# Minibinder changes against the CRISPR type III-B/RAMP module-associated protein Cmr5

The target is the CRISPR type III-B/RAMP module-associated protein Cmr5 from Bacteria.

Target sequence: MENLDLKCAEVGKAIAGSSAADVGLLKKALGVLEEQGVYALFLFLKIQRKKNSEEIPSSCEDFLRQTPKDKPLLGAGDLWDGLKKLSENLDDLLFARDLLRQVFIYALYHQQAKSGE

Starting binder, the first reference: SDREAAASAVRALLKGVEYPFLPVLASGGGKRYRRLAELLRRIGIPESDIEELRRVFEIAAEIYEAGKSELPPEIRERIYSFLERLLEKVES

Structure prediction before any mutation:
Amino acid sequence: MENLDLKCAEVGKAIAGSSAADVGLLKKALGVLEEQGVYALFLFLKIQRKKNSEEIPSSCEDFLRQTPKDKPLLGAGDLWDGLKKLSENLDDLLFARDLLRQVFIYALYHQQAKSGE
Amino acid sequence: SDREAAASAVRALLKGVEYPFLPVLASGGGKRYRRLAELLRRIGIPESDIEELRRVFEIAAEIYEAGKSELPPEIRERIYSFLERLLEKVES
């Protein structure tokens, strides 16, 4: 049995460990995801120009390509074609959004815990 | 449509029980319940089912806030069966 909440926590911690991650960026990413959706989130993350900023969208991409283990949400090949195909199935799109939302919530918590130390 | 949106939302809850992925049942301060309840009313789902759905969200939130990552087996079975029946009503 694959516990997806724990998987989201692992990915979120990894994102928070990127030198490109900070509380402001992660809050904006959550806002984009909630207001505009998964495709817009990837656009937002890929236009960032901080050193190592590509680590964050790459982690999200890898997560969607591997999760869930039995039926990964993002197929092989071009990211943007894959995201368009994902959007053709409302259930899968909403599931990806819920999973990514949880990923960024955990990433934000880990960053805030670092800042409080 | 409202019926399609409701079906998709109920299927998301079923996935939350299956994997598990409790945040889909437990998070959001009741917004997911309220949005789904509105859809269910518009398509004619009885208020008794909508109230039972509210209890599902409440117990999932209590379990998740207690630090659990999945539902106890007896509760899981009841919730899963209820959500399956609800989906059948939504799709019929």

The structures and binding effects described on this page are all computed predictions; none of them has been measured in a laboratory.

## Glutamate 18 to lysine

Changing glutamate 18 to lysine, on the binder's first helix, is expected to enhance affinity, so this candidate becomes the reference. Glu18 makes only marginal contact with the target's Met1. Lys18 instead forms a salt bridge with the target's Asp70. The likely reason is charge: a positive side chain suits an acidic neighbour, where a negative one does not. Elsewhere, binder Phe21 loses its packing against the target's Cys8, which does not appear to cancel the benefit.

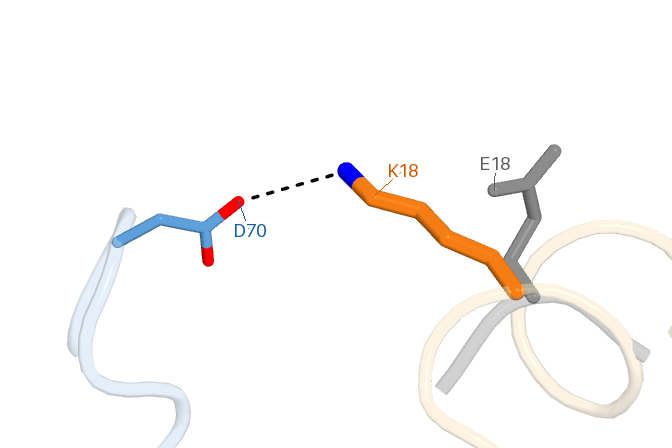
Glutamate 18 to lysine, with the old side chain in gray, the new one in orange and the target's Asp70 in blue. The close-ups each come from a single predicted structure, whose polar contacts are dashed; the text follows the consensus of the predictions, so the two can differ.

## Serine 8 to isoleucine

With serine 8 changed to isoleucine, near the start of the same helix, the candidate outperforms the reference in silico and replaces it. Ser8 hydrogen-bonds to the target's Asp91. Ile8 gives up that bond and packs against the target's Leu90 instead. The trade probably pays because a greasy side chain finds a greasy partner, which seems to be worth more here than one polar contact.

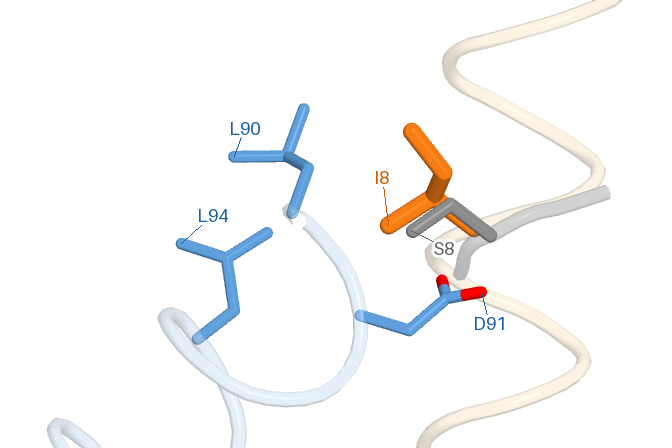
Serine 8 to isoleucine, shown with the target's Leu90, Asp91 and Leu94.

## Phenylalanine 21 to tyrosine

Phenylalanine 21 to tyrosine, on helix 2, brings a predicted loss, and the reference stays as it is. Phe21 packs against the target's Leu4, Asp5, Asp98, Leu99 and Gln102. Tyr21 keeps most of this, but swaps its packing on Asp98 for a hydrogen bond to that residue's backbone. Binder Tyr19 also loses a backbone hydrogen bond with the target's Glu2, and binder Tyr64 loses its hydrogen bond to the target's Tyr106. One plausible reason is that the added hydroxyl brings polarity to a spot that prefers a plain aromatic ring.

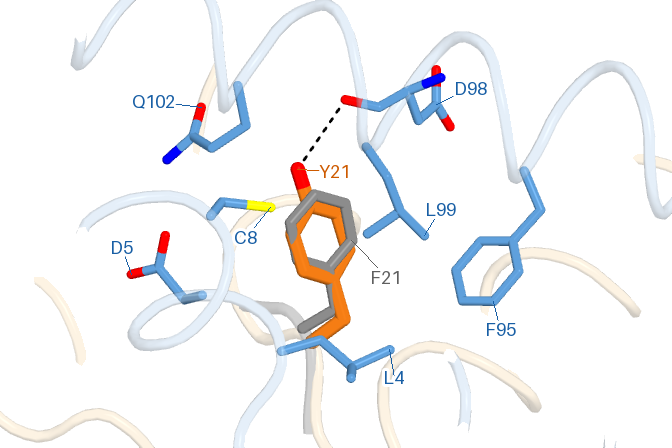
Phenylalanine 21 to tyrosine, among target residues including Leu4, Asp98, Leu99 and Gln102.

## Isoleucine 8 to arginine and lysine 15 to arginine

Isoleucine 8 to arginine and lysine 15 to arginine, made together on helix 1, are expected to give a much weaker binder, and the reference is kept. On paper the contacts improve. Arg8 packs on the target's Leu90 and Leu94 and forms a salt bridge with Asp91. Arg15 keeps Lys15's salt bridge with Asp92 and its packing on Phe95, and adds a hydrogen bond to the backbone of Asp91. The contacts therefore do not explain the large loss, and the pair does not show which change is responsible.

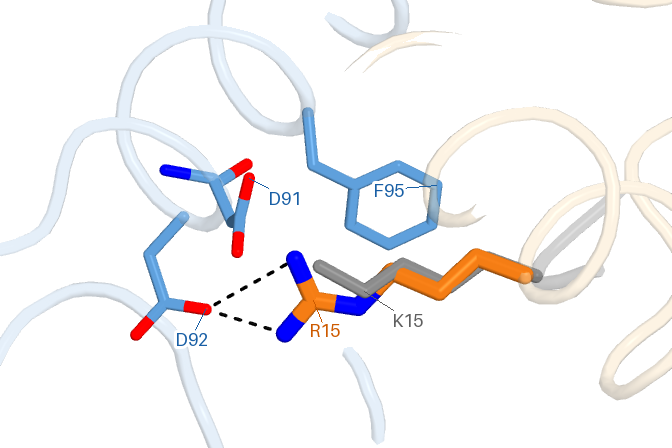
Lysine 15 to arginine, shown with the target's Asp91, Asp92 and Phe95.

## Lysine 15 to tyrosine and tyrosine 19 to tryptophan

Here lysine 15 becomes tyrosine and tyrosine 19 becomes tryptophan, and the candidate underperforms the reference in silico by a wide margin. The reference is unchanged. Tyr15 replaces the salt bridge to the target's Asp92 with a hydrogen bond, still packs on Phe95 and now also touches Asp91. Trp19 keeps Tyr19's packing on the target's Leu4, Pro68 and Phe95, but loses the hydrogen bond to Asp70 and the backbone bond with Glu2. Nearby, Lys18 drops its salt bridge with Asp70, and Pro20 loses its contacts with Leu4 and Asn3. Phe21 gains packing on Cys8 and Phe95. Lost charge pairing and polar contact may account for the result, though the two changes cannot be separated.

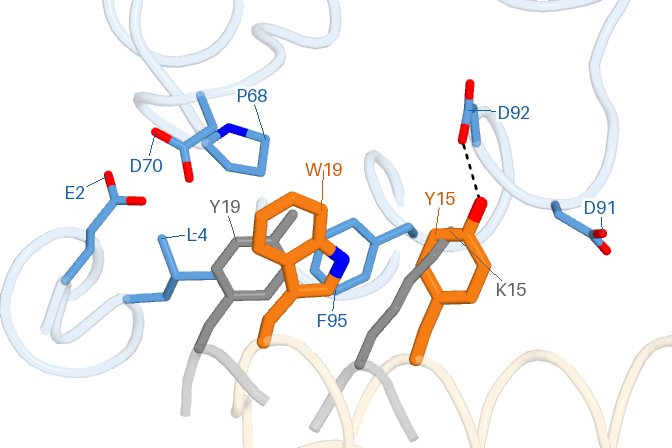
Lysine 15 to tyrosine and tyrosine 19 to tryptophan, with target residues including Asp70, Asp92 and Phe95.

## Arginine 11 to lysine

Arginine 11 to lysine, on the target-facing side of helix 1, carries a large predicted loss; the reference stands. Arg11 has a salt bridge with the target's Asp91, whereas Lys11 only packs against it. Binder Ile8 and Lys15 both pick up contacts with Asp91, and Phe21 regains Cys8, while Tyr19 loses its backbone bond with Glu2 and Pro20 its packing on Asn3. Since lysine is also positive, charge alone cannot be the reason, and the contacts explain the size of the drop only in part.

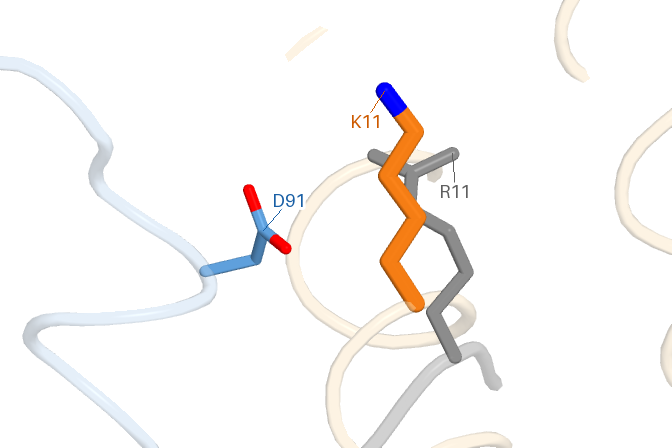
Arginine 11 to lysine, shown with the target's Asp91.

## Phenylalanine 21 to asparagine

Phenylalanine 21 to asparagine is expected to reduce affinity sharply, leaving the reference in place. Phe21 lies against the target's Leu4, Asp5, Asp98, Leu99 and Gln102. For Asn21 the model gives no reliable placement, so its contacts cannot be described. A small polar side chain is probably a poor substitute for a large aromatic one at this site.

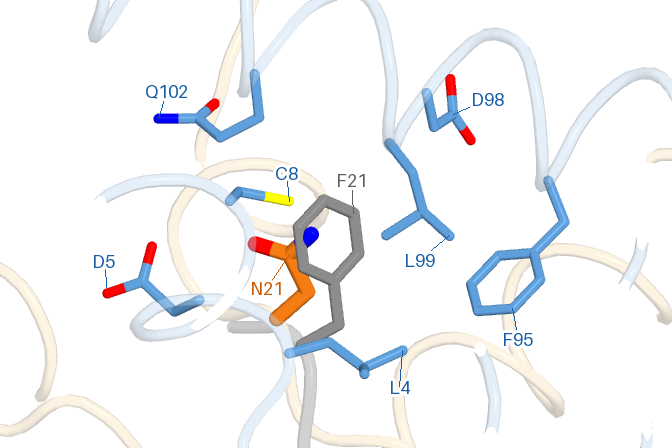
Phenylalanine 21 to asparagine, among target residues including Leu4, Asp5, Leu99 and Gln102.

## Leucine 22 to asparagine

Next to Phe21 on helix 2, leucine 22 to asparagine is predicted to make a far weaker binder, and the reference does not change. Neither Leu22 nor Asn22 has a lasting contact with the target. Around them, binder Ala12 gains packing on Leu94 and Lys15 on Asp91 and Asp92, while Tyr19 and Pro20 lose backbone hydrogen bonds with Glu2 and Leu4. These mixed shifts do not explain so large a loss. Leu22 may instead support the binder's own fold, where a polar replacement would fit badly, but that is a guess.

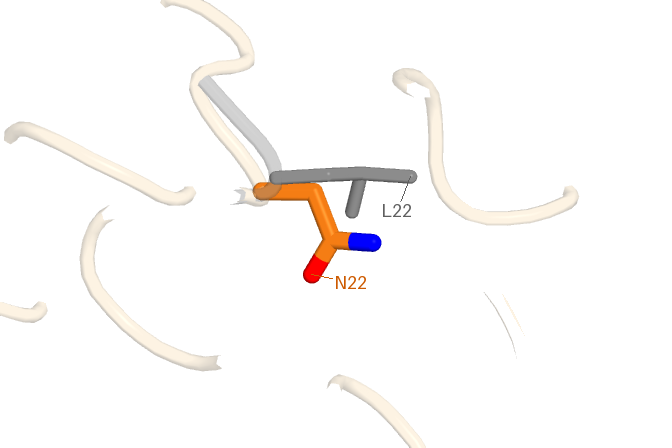
Leucine 22 to asparagine, a position with no target residue close enough to be drawn.

## Lysine 15 to proline

Changing lysine 15 to proline yields a predicted loss, and the reference is retained. Lys15 pairs with the target's Asp92 and packs on Phe95; Pro15 keeps only the Phe95 contact. Binder Lys18 and Tyr19 both lose their bonds to Asp70, and Tyr19 also loses its backbone bond with Glu2. Phe21 gains Cys8, while binder Arg32 comes near the target's Arg97, a like charge. Proline generally sits poorly inside a helix, which may be why the disturbance reaches beyond position 15.

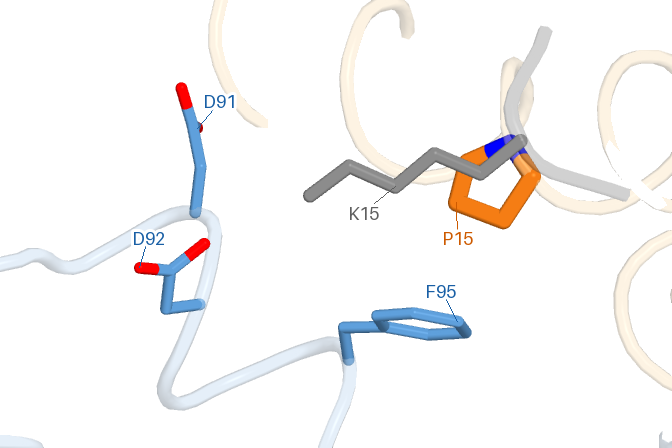
Lysine 15 to proline, shown with the target's Asp91, Asp92 and Phe95.

## Arginine 11 to asparagine

Arginine 11 to asparagine leaves a candidate that is expected to bind far more weakly than the reference, which is kept. Arg11's salt bridge with the target's Asp91 disappears, and Asn11 makes no stable contact in its place. The simplest inference is that a short, uncharged side chain cannot replace arginine beside an acidic residue.

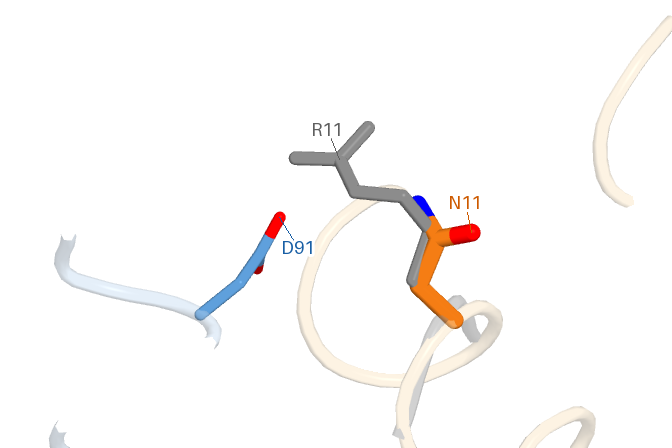
Arginine 11 to asparagine, shown with the target's Asp91.

## Phenylalanine 21 to leucine

Phenylalanine 21 to leucine underperforms the reference badly in silico, so nothing is carried forward. Leu21 still packs on the target's Asp5, Asp98 and Leu99, but no longer reaches Leu4 or Gln102. Binder Pro20 gains a backbone bond with Asp5 and loses its packing on Met1, and Tyr19 loses its backbone bond with Glu2. Leucine is greasy but smaller than phenylalanine and has no ring, so it probably covers too little of this surface.

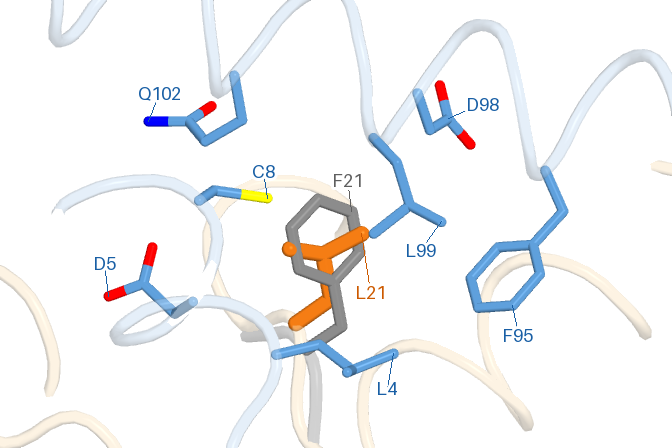
Phenylalanine 21 to leucine, among target residues including Leu4, Asp5, Leu99 and Gln102.

## Proline 20 to glycine and lysine 68 to glutamate

Proline 20 to glycine and lysine 68 to glutamate, both in loops, together bring a predicted gain, and the pair enters the reference. Pro20 packs on the target's Met1 and Asn3 and shares a backbone hydrogen bond with Leu4; Gly20 only skims the residues from Met1 to Asp5. Position 68 has no steady target contact before or after. Binder Tyr19, however, now packs on Glu2 and Asp70 and exchanges its backbone bond with Glu2 for one with Leu4, while Pro23 loses its packing on Asp5 and Gln102. Glycine's greater flexibility may help Tyr19 settle, but neither change has been tested alone.

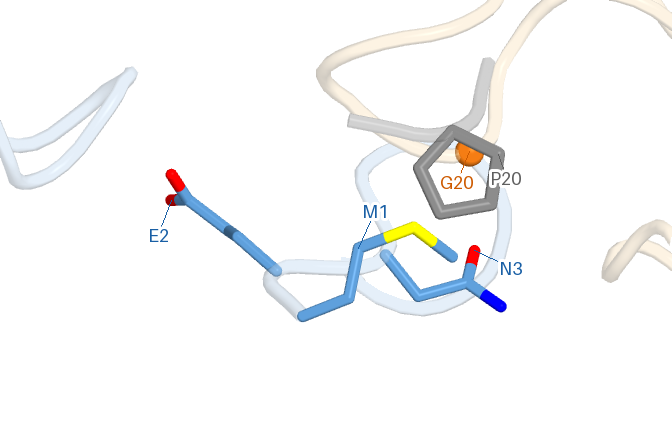
Proline 20 to glycine, shown with the target's Met1, Glu2 and Asn3.

## Phenylalanine 21 to tyrosine, on the updated reference

Repeated on the new background, phenylalanine 21 to tyrosine has a large predicted loss, and the reference remains. Tyr21 again gains a hydrogen bond to the backbone of the target's Asp98. This time it keeps its packing on Asp98 but loses Cys8, and binder Leu25 loses its own packing on Asp98. As before, the added polar group is the likeliest problem.

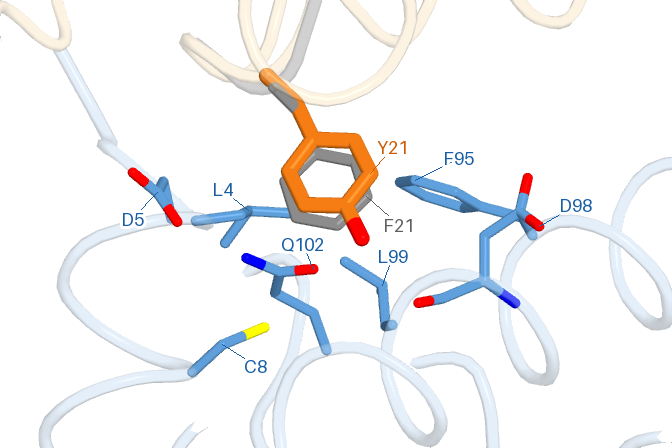
Phenylalanine 21 to tyrosine on the updated reference, with target residues including Cys8, Asp98 and Leu99.

## Alanine 12 to valine

Alanine 12 to valine, on helix 1, is expected to be a stronger binder than the reference and takes its place. Ala12 has no steady target contact, while Val12 packs against the target's Asp91. Binder Ile8 also reaches Asp91, and Lys15 adds a salt bridge with Asp91 and packing on Asp92. Arg11 loses its salt bridge with Asp91 in the process. The larger side chain probably helps by filling space that alanine leaves open.

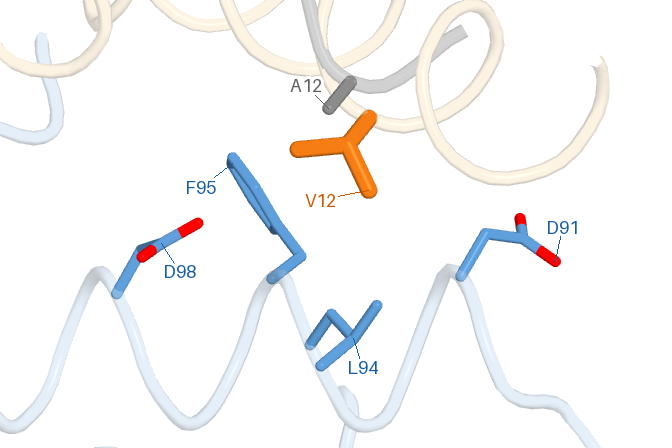
Alanine 12 to valine, shown with the target's Asp91, Leu94, Phe95 and Asp98.

## Tyrosine 64 to leucine and arginine 76 to methionine

Tyrosine 64 to leucine, on helix 4, and arginine 76 to methionine, on helix 5, give a combined candidate that is predicted to bind much more weakly. The reference is kept. Tyr64 has only a glancing contact with the target's Gln102, and Leu64 has none. Arg76 packs on the target's Met1, a contact that Met76 nearly loses. Arg11 even regains its salt bridge with Asp91. Such small changes do not account for the large loss, nor do they show which substitution causes it.

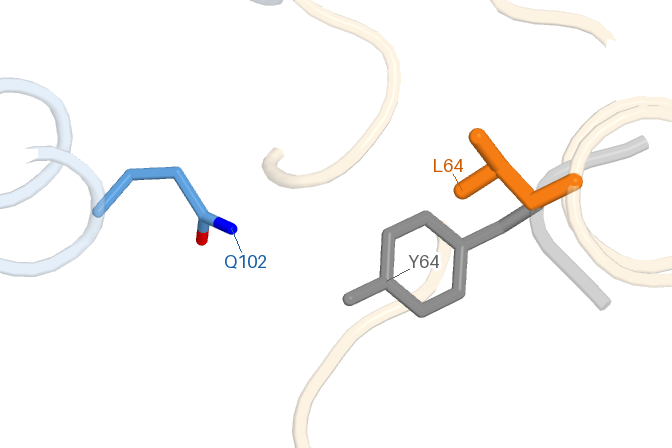
Tyrosine 64 to leucine, shown with the target's Gln102.

## Isoleucine 8 to phenylalanine

Isoleucine 8 to phenylalanine is expected to reduce affinity strongly, and the reference holds. Phe8 packs on the same target residues as Ile8, Leu90 and Asp91, and binder Val12 gains packing on Leu94. The contact pattern gives no explanation. Phenylalanine's greater bulk may suit the site less well, but this is only an inference.

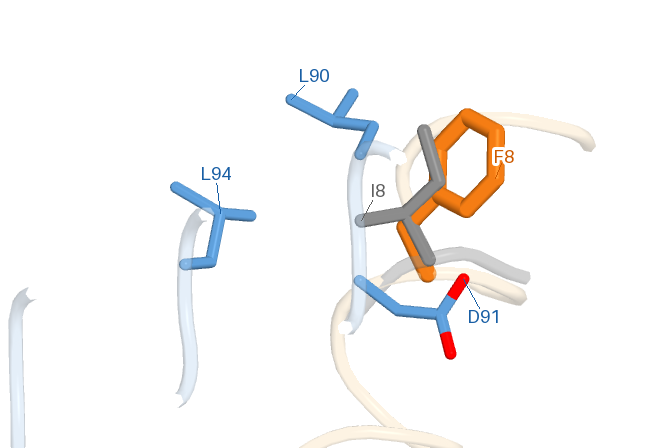
Isoleucine 8 to phenylalanine, shown with the target's Leu90, Asp91 and Leu94.

## The final design

The best design overall is the reference set by alanine 12 to valine. It also carries lysine 18, isoleucine 8, glycine 20 and glutamate 68, and is predicted to bind far more strongly than the starting binder.

Final sequence: SDREAAAIAVRVLLKGVKYGFLPVLASGGGKRYRRLAELLRRIGIPESDIEELRRVFEIAAEIYEAGESELPPEIRERIYSFLERLLEKVES

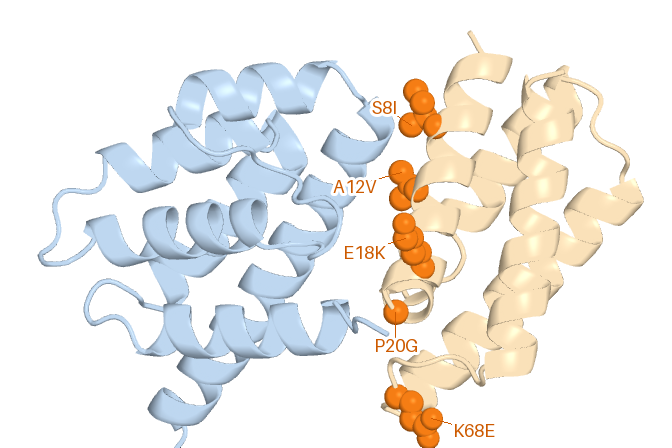
The whole final complex, with the target in pale blue, the binder in pale orange and the side chains that differ from the start as orange spheres.

## What this target wants from a binder

The predictions favor a first helix that combines positive charge with compact greasy side chains. The target offers acidic residues here, Asp70, Asp91 and Asp92, beside the greasy Leu90 and Phe95. Lysine at 18 suits Asp70 better than glutamate does. Lysine is also the best choice seen at 15, although only proline was tested there alone. Arginine is favored at 11 over lysine and asparagine, even though its salt bridge is absent from the final model, so that bond cannot be the whole story. Isoleucine at 8 and valine at 12 are the favored greasy residues. Phenylalanine at 8 does worse, as does arginine, though the latter was tried only alongside a change at 15.

Position 21 gives the most consistent lesson. It calls for phenylalanine, and tyrosine, leucine and asparagine all lose. Tyr19 touches much of the same region and is best kept, though its replacement was tested only together with one at 15. Glycine at 20 and glutamate at 68 are favored as a pair.

The predictions advise against polar substitutions at 21 and 22, proline at 15 and a negative charge facing Asp70. They also favor leaving Tyr64 and Arg76 together as they are. Finally, a longer list of contacts is no guarantee: the double arginine candidate gains several and is still predicted to lose badly.